The binding site on this DUF4288 domain-containing protein posed a problem of charge and water. It was crowded with aspartates and glutamates, interrupted by an arginine and a few nonpolar side chains. A binder had to cover the greasy spots while giving the nearby carboxylates either a partner or access to solvent.

Target sequence: MRYLTEAFIIGALKRGRPVEQFLGPVSAPRRLGVAYVEVRPTKAAYEVYIHTVEDVGHERFLDLVEFPPLNADEDEEEFGRLIATADDPSTALAAAEEATGAVRERWVNESLVQGEYGDFVRAGRPAERSPDGHPWPSRLAGN

Starting binder, a 65-residue minibinder: MKTPAEKRAYLARNADKMARILRRYSRQGVTREAFAAMMRARLGPRFGDVLVEEFLEDVYRRADQ

Backbone model:
């Protein structure tokens, strides 16, 4: 099963393992991108990063961490942009969901977000809804 | 434009993440030489050679723990 239950999300974060969620396509002048959100545990806190990257993948190149940031002129976009910090996993998840439109039911372990990106690529990059019918969070945030 | 100190702090904040990625790549057969070449290409233009080499040393140290 790709998506984590809430108990497994909390467990992963408490063990120092990030969780991620694919948010869908984003548009920028002259380029298409995709977004994903990450909750990253540190020694001091749980940090929330938004990743907005160029959509340069194909079926043989799905590792989103290798994709260049869509806003390449910004130094602090190379590894995602920090958008929230929290002291506990539940607060971090809520902050991520509120800020990005991410939903509790679609979090995955680190590195598994490329599976949903792969589905997106294989389905022909549907603009409004994921292949399983949910509206993209990136579209709900107003593009 | 960020100062070198701010760029160094940003790289340091991401070293644990890159150490996890390096460990995954190592299991897939990617050499550290190949990983370093990729990081130099991606980060060199924005961070400069000195900061990228410091970052790589930090990432290796964390990955070896």
């Amino acid at each position: 099963m790709r998506y984590l239950t809430e108990a497994f999300i909390i467990g992963a974060l408490k063990r120092g393992r990030p969780v991620e969620q694919f948010l869908g396509p984003v548009s920028a002048p002259r380029r298409l991108g995709v977004a994903y959100v990450e909750v990253r545990p540190t020694k001091a806190a749980y940090e929330v990063y938004i990743h907005t990257v160029e959509d340069v993948g194909h079926e043989r190149f799905l590792d989103l961490v290798e994709f260049p940031p869509l806003n390449a002129d910004e130094d602090e976009e190379e590894f995602g942009r920090l958008i929230a910090t929290a002291d506990d996993p539940s607060t971090a998840l809520a902050a991520a969901e509120e800020a990005t439109g991410a939903v509790r039911e679609r979090w995955v372990n680190e590195s598994l977000v490329q599976g949903e990106y792969g589905d997106f690529v294989r389905a022909g990059r549907p603009a409004e809804r994921s292949p399983d019918g949910h509206p993209w969070p990136s579209r709900l945030a107003g593009n | 434009m960020k100062t070198p100190a701010e760029k160094r702090a940003y790289l340091a904040r991401n070293a644990d993440k890159m150490a996890r990625i390096l460990r995954r790549y190592s299991r897939q057969g990617v050499t550290r030489e190949a990983f370093a070449a990729m990081m130099r290409a991606r980060l060199g233009p924005r961070f400069g050679d000195v900061l990228v080499e410091e970052f790589l040393e930090d990432v290796y140290r964390r990955a070896d723990q």

All structures and binding effects described here were model predictions, and experiments might show something different.

The binder's first helix ran from the target's Glu76 and Phe79, past Arg40, to Asp63 and Val65. Its second helix lay along the target's Glu66, Ala72 and Glu78. Each step mutated the best design so far, called the reference, and was compared with it.

Step 1, Asn14→Gln in the binder's first helix, made no appreciable difference in silico. Asn14 had hydrogen-bonded to the target's Arg40 and rested against Phe79, and glutamine did both. The position apparently had room for an amide one methylene longer. The starting design remained the reference.

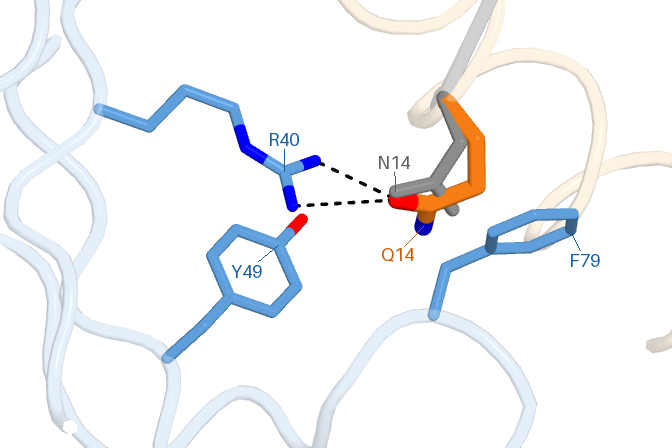
Asn14→Gln near the target's Arg40, Tyr49 and Phe79, with the old side chain in gray, the new one in orange and target residues in blue. Each close-up shows one of several predicted models, with close polar atoms joined by dashes; the text follows the consensus of the predictions, so the two can differ.

Step 2 was Arg24→Tyr, also in the first helix, and the variant was expected to be a much weaker binder. Arg24 had formed a salt bridge with the target's Asp63 and touched Ser111. The variant could not be placed reliably on the target, so its contacts were unknown. A neutral ring cannot replace an ion pair, which was the likely cost, and arginine stayed.

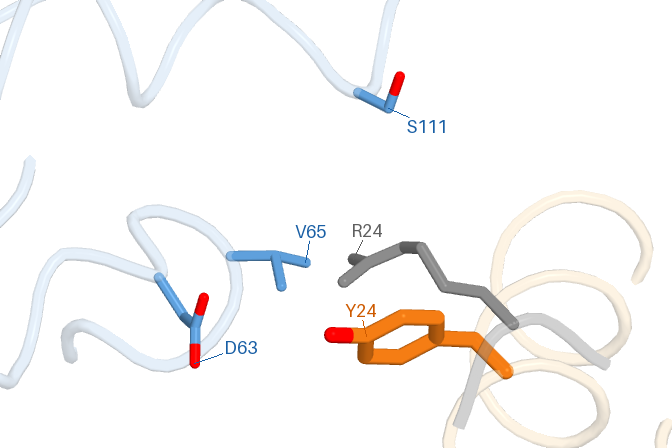
Arg24→Tyr beside the target's Asp63, Val65 and Ser111.

In step 3, Tyr10→Ile together with Asn14→Lys underperformed in silico. Tyr10, in the first helix, had hydrogen-bonded to the target backbone at Glu76, Glu78, Phe79 and Gly80, while Ile10 simply leaned on Asp75 and Glu76. Lys14 took over much of that backbone bonding and touched the target's Tyr49 and Phe79, but the hydrogen bond to Arg40 was gone. Either mutation could have been responsible on this evidence, and neither was kept.

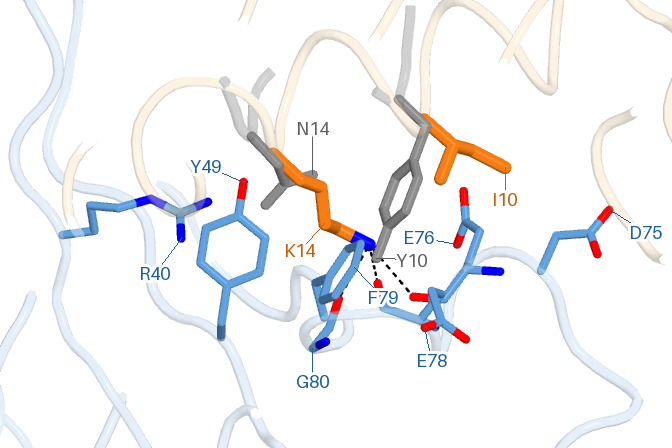
Tyr10→Ile and Asn14→Lys with the target's Arg40, Tyr49, Asp75, Glu76 and Glu78 to Gly80.

Step 4 paired Tyr10→Met with Arg20→His and was computed to be strongly unfavorable. No dependable binding mode emerged. Arg20, in the first helix, had lain against the target's Pro18 and paired with Glu110, albeit near the like-charged Arg40. Histidine is shorter and mostly neutral, so it probably could not keep that salt bridge, though the methionine may also have contributed. The pair was discarded.

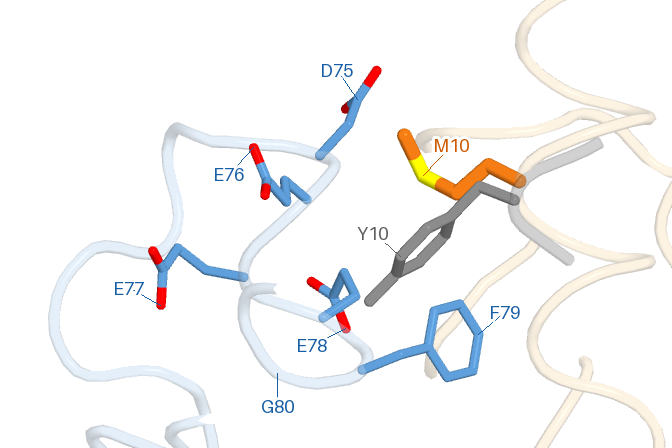
Tyr10→Met beside the target's Asp75 to Gly80.

With Lys17→Arg and Arg20→Tyr, step 5 underperformed badly in silico. Lys17, also in the first helix, had formed a salt bridge with the target's Glu38 while lying against Arg40. The variant's placement was too uncertain to interpret. Arginine preserved the charge at 17 and tyrosine removed it at 20, so losing the Glu110 pairing seemed the likelier cause. The reference did not change.

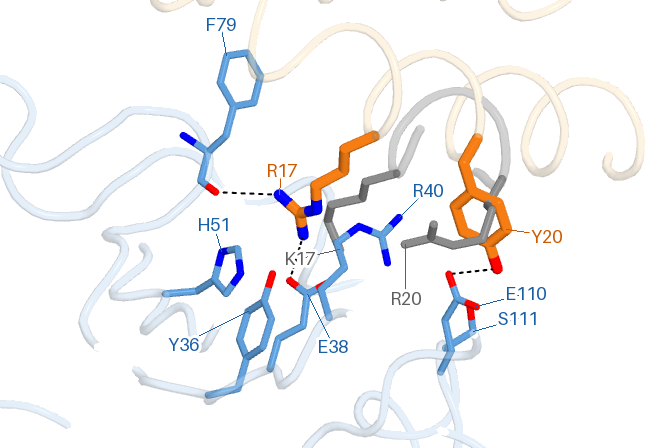
Lys17→Arg and Arg20→Tyr among the target's Tyr36, Glu38, Arg40, His51, Phe79, Glu110 and Ser111.

Step 6, Arg46→Ile in the second helix, left predicted binding essentially unchanged. A hydrogen bond to the backbone of the target's Ala72 gave way to contact with Glu78. At the binder's N-terminus, Lys2 lost its salt bridge to Glu76, and Met1 touched that residue instead. The gains and losses may have cancelled, and the mutation was not adopted.

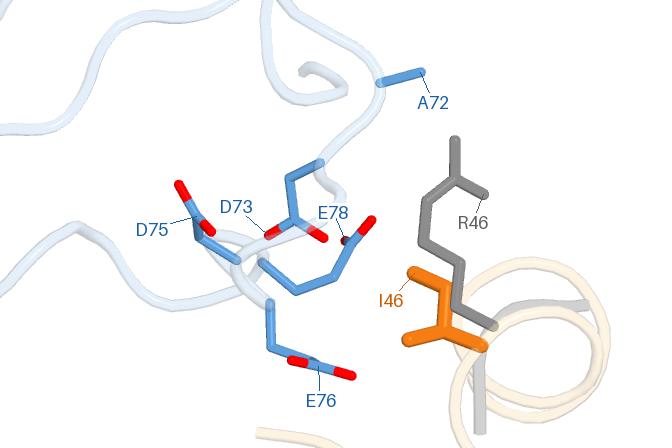
Arg46→Ile near the target's Ala72, Asp73, Asp75, Glu76 and Glu78.

Step 7 made Tyr10→Ile alone, giving a design expected to be a stronger binder. Isoleucine gave up the tyrosine's backbone hydrogen bonds but stayed against the target's Glu76 and Phe79. Elsewhere on the binder, Leu11 reached Phe79, Lys2 gained a salt bridge with Glu74, and Arg46 settled against Glu78. The smaller side chain may have let its neighbors fit more closely. This became the reference, and in hindsight it implicated Lys14 in step 3, perhaps because an amine suited the neighborhood of Arg40 less than an amide did.

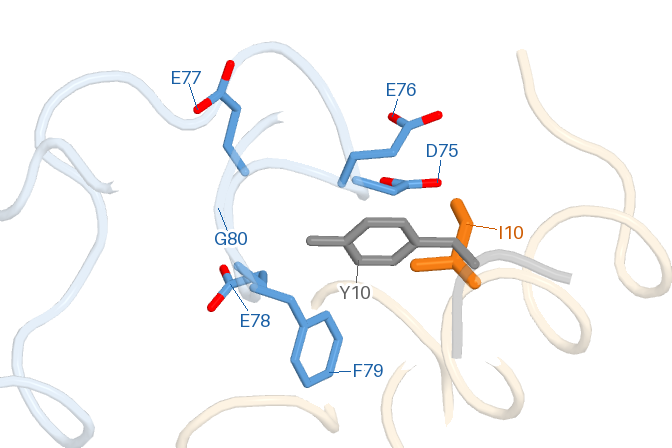
Tyr10→Ile beside the target's Asp75 to Gly80.

Step 8 combined Arg42→Val and Arg46→Pro in the second helix and was computed to be highly unfavorable. In the reference, Arg42 bonded to the backbone of the target's Glu66 and paired with Glu78, while Arg46 bonded to the Ala72 backbone and paired with Asp75 and Glu78. The variant had no trustworthy bound structure. Both charges had been removed from an acidic patch, and proline could also have distorted the helix, so the causes were inseparable. Both arginines stayed.

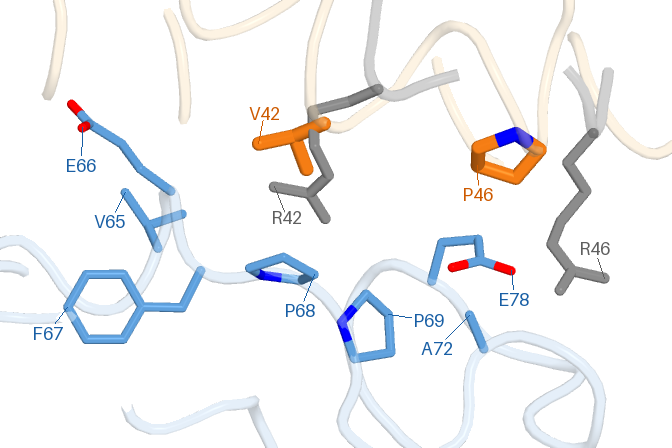
Arg42→Val and Arg46→Pro with the target's Val65 to Pro69, Ala72 and Glu78.

Asn14→Ile and Tyr25→Trp, in step 9, yielded an expected binder far weaker than the reference. The prediction did not settle on a reliable complex. Isoleucine could not hydrogen-bond to the target's Arg40, and tryptophan put a larger ring where Tyr25, in the first helix, had touched and hydrogen-bonded to Glu66. Lost polarity at 14 and crowding at 25 were both plausible, and the variant was dropped.

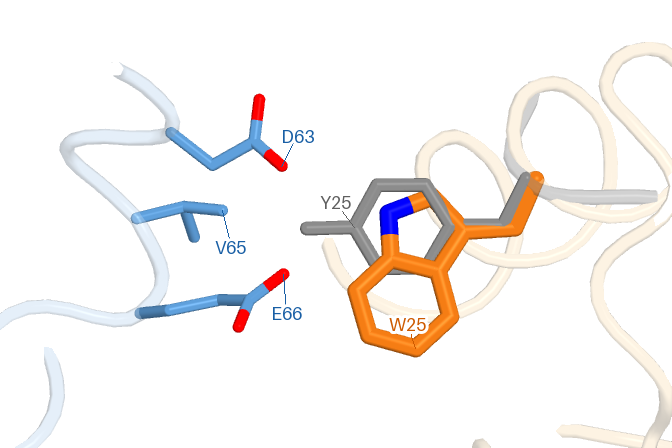
Tyr25→Trp near the target's Asp63, Val65 and Glu66, with the variant overlaid on the earlier design's pose.

Step 10, Phe47→Ile in the second helix, underperformed in silico. The phenyl ring had spanned the target's Asp75, Glu78 and Phe79, whereas isoleucine reached only Asp75. The binder's Arg46 also lost its close fit against Glu78, and Tyr25 switched its hydrogen bond from Glu66 to Asp63. The ring's reach toward Phe79 seemed to matter, and phenylalanine was retained.

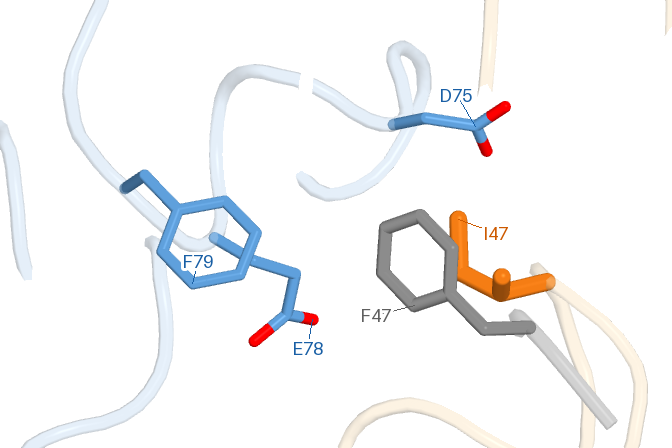
Phe47→Ile with the target's Asp75, Glu78 and Phe79.

Step 11 introduced Tyr25→Phe and Gln28→Lys in the first helix, and the pair was computed to be favorable. Phe25 lacked the hydroxyl that had bonded to the target's Glu66, but it lay against both Val65 and Glu66. Gln28 had made no lasting contact, whereas Lys28 formed salt bridges with Asp63 and Glu66. A plausible reading was that the ring covered nonpolar surface while the lysine served the carboxylates, though neither mutation was tested alone. Both entered the reference.

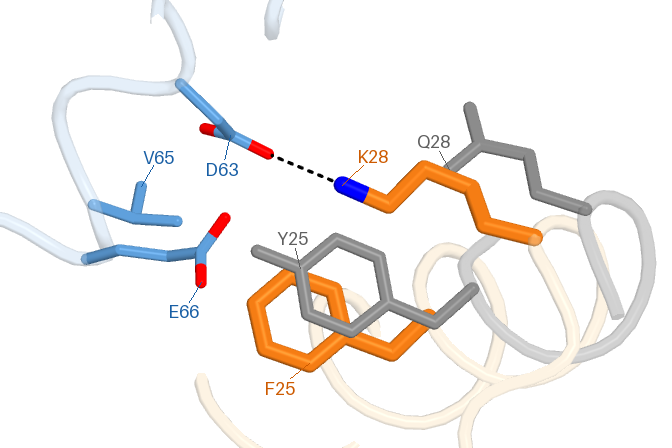
Tyr25→Phe and Gln28→Lys facing the target's Asp63, Val65 and Glu66.

In step 12, Asn14→Trp with Arg24→His underperformed by a wide margin in silico. Where this variant sat could not be predicted with confidence. It replaced the amide that bonded to the target's Arg40 with a bulky ring and removed the arginine paired with Asp63. The latter echoed step 2, although the tryptophan could have been damaging too. Neither was carried forward.

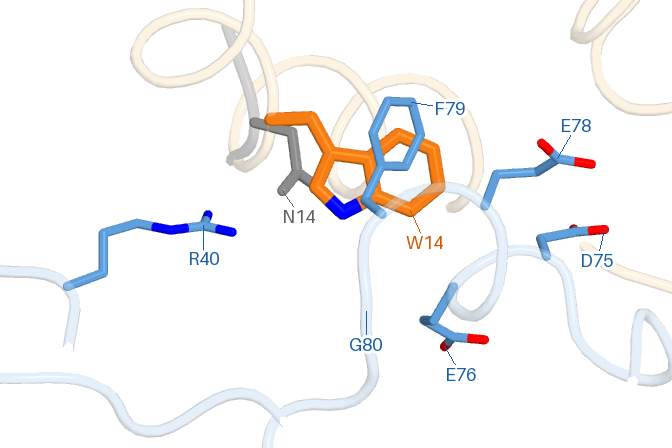
Asn14→Trp near the target's Arg40, Asp75, Glu76 and Glu78 to Gly80, with the variant superimposed on the earlier design's pose.

Step 13, Arg42→Tyr, was expected to give a much weaker binder. Tyrosine kept the hydrogen bond to the backbone of the target's Glu66 but lost the contact with Pro68 and the salt bridge to Glu78. That suggested the position needed arginine's charge and reach as well as a donor, consistent with step 8. Arg42 stayed.

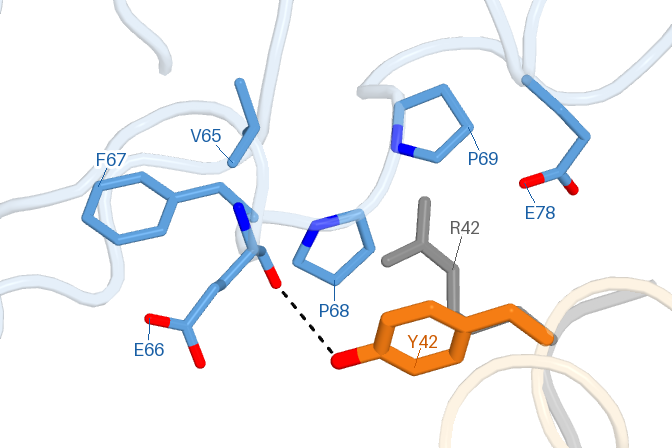
Arg42→Tyr alongside the target's Val65 to Pro69 and Glu78.

Ile21→Met, in the first helix, was computed to be unfavorable in step 14. Both side chains touched the target's Val65, so the contacts did not explain the difference. The more flexible methionine may have paid more to hold still. Isoleucine was kept.

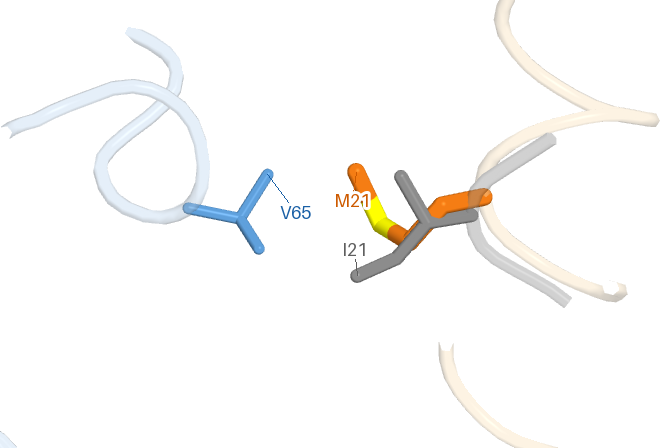
Ile21→Met against the target's Val65.

Step 15 combined Lys2→Leu in the N-terminal loop with Lys7→Phe in the first helix, and it underperformed in silico. Leu2 still touched the target's Asp75 but lost the salt bridges to Glu74 and Glu76. Position 7 only grazed Asp75 with either side chain. The binder's Arg13 picked up Glu76, while Phe47 lost Asp75. Removing positive charge beside this acidic stretch was the probable cost, and both lysines stayed.

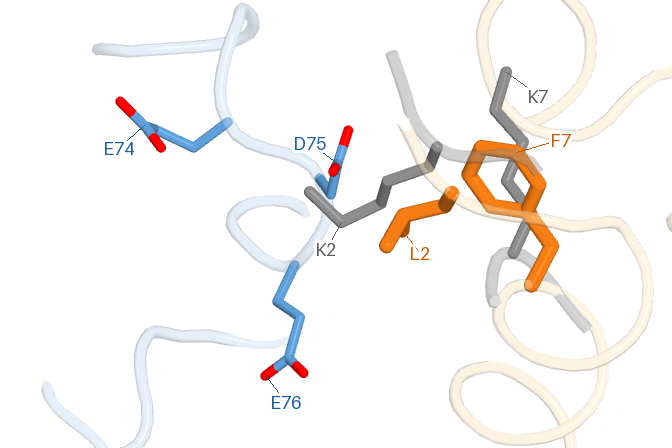
Lys2→Leu and Lys7→Phe near the target's Glu74, Asp75 and Glu76.

Step 16 brought together Asn14→Gln and Lys17→Arg, which outperformed the reference in silico. Gln14 maintained the contacts with the target's Arg40 and Phe79. Arg17 kept the Glu38 salt bridge and still lay against Arg40, but lacked the hydrogen bond that Lys17 had by then made to His51. The target's Glu78 exchanged its salt-bridge partner from the binder's Arg42 to Arg46. These shifts did not clearly explain the gain, and although glutamine had been neutral in step 1, the background had changed, so arginine could not take sole credit. Both were kept, which also cast further suspicion on Tyr20 in step 5.

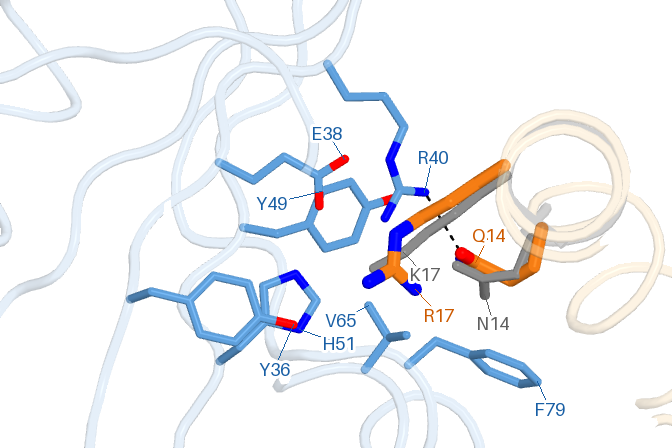
Asn14→Gln and Lys17→Arg among the target's Tyr36, Glu38, Arg40, Tyr49, His51, Val65 and Phe79.

That design was the best overall, carrying Tyr10→Ile, Asn14→Gln, Lys17→Arg, Tyr25→Phe and Gln28→Lys. It was expected to be a much stronger binder than the start, and its interface was predicted with confidence.

Final sequence: MKTPAEKRAILARQADRMARILRRFSRKGVTREAFAAMMRARLGPRFGDVLVEEFLEDVYRRADQ

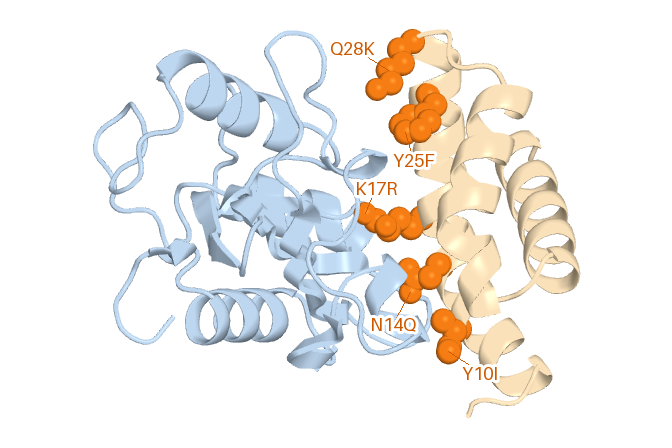
The whole final complex, with the target in pale blue, the binder in pale orange and side chains that differ from the start as orange spheres.

Taken together, the predictions favored nonpolar cover for the target's Phe79 and Val65, flanked by long positive side chains. Around Phe79, the binder did best with isoleucine at 10 and phenylalanine at 47, alongside the unmutated Leu11, Met18 and Leu43. Over Val65 it had isoleucine at 21 and phenylalanine at 25. Position 14 suited an amide able to hydrogen-bond to the target's Arg40.

For the target's carboxylates, the favored design placed Arg24 and Lys28 at Asp63 and Glu66, Arg17 at Glu38, Arg20 at Glu110, and Lys2 at Glu74 and Glu76. Arg42 and Arg46 lay near Glu78 and also bonded to the target backbone, though 46 tolerated isoleucine in the starting design. The clearest things to avoid were tyrosine in place of Arg24 or Arg42, isoleucine at 47 and methionine at 21. On the less direct evidence of paired mutations, the predictions also disfavored neutral residues at 2 and 20, proline in the second helix, tryptophan at 25, and lysine or hydrophobic side chains at 14.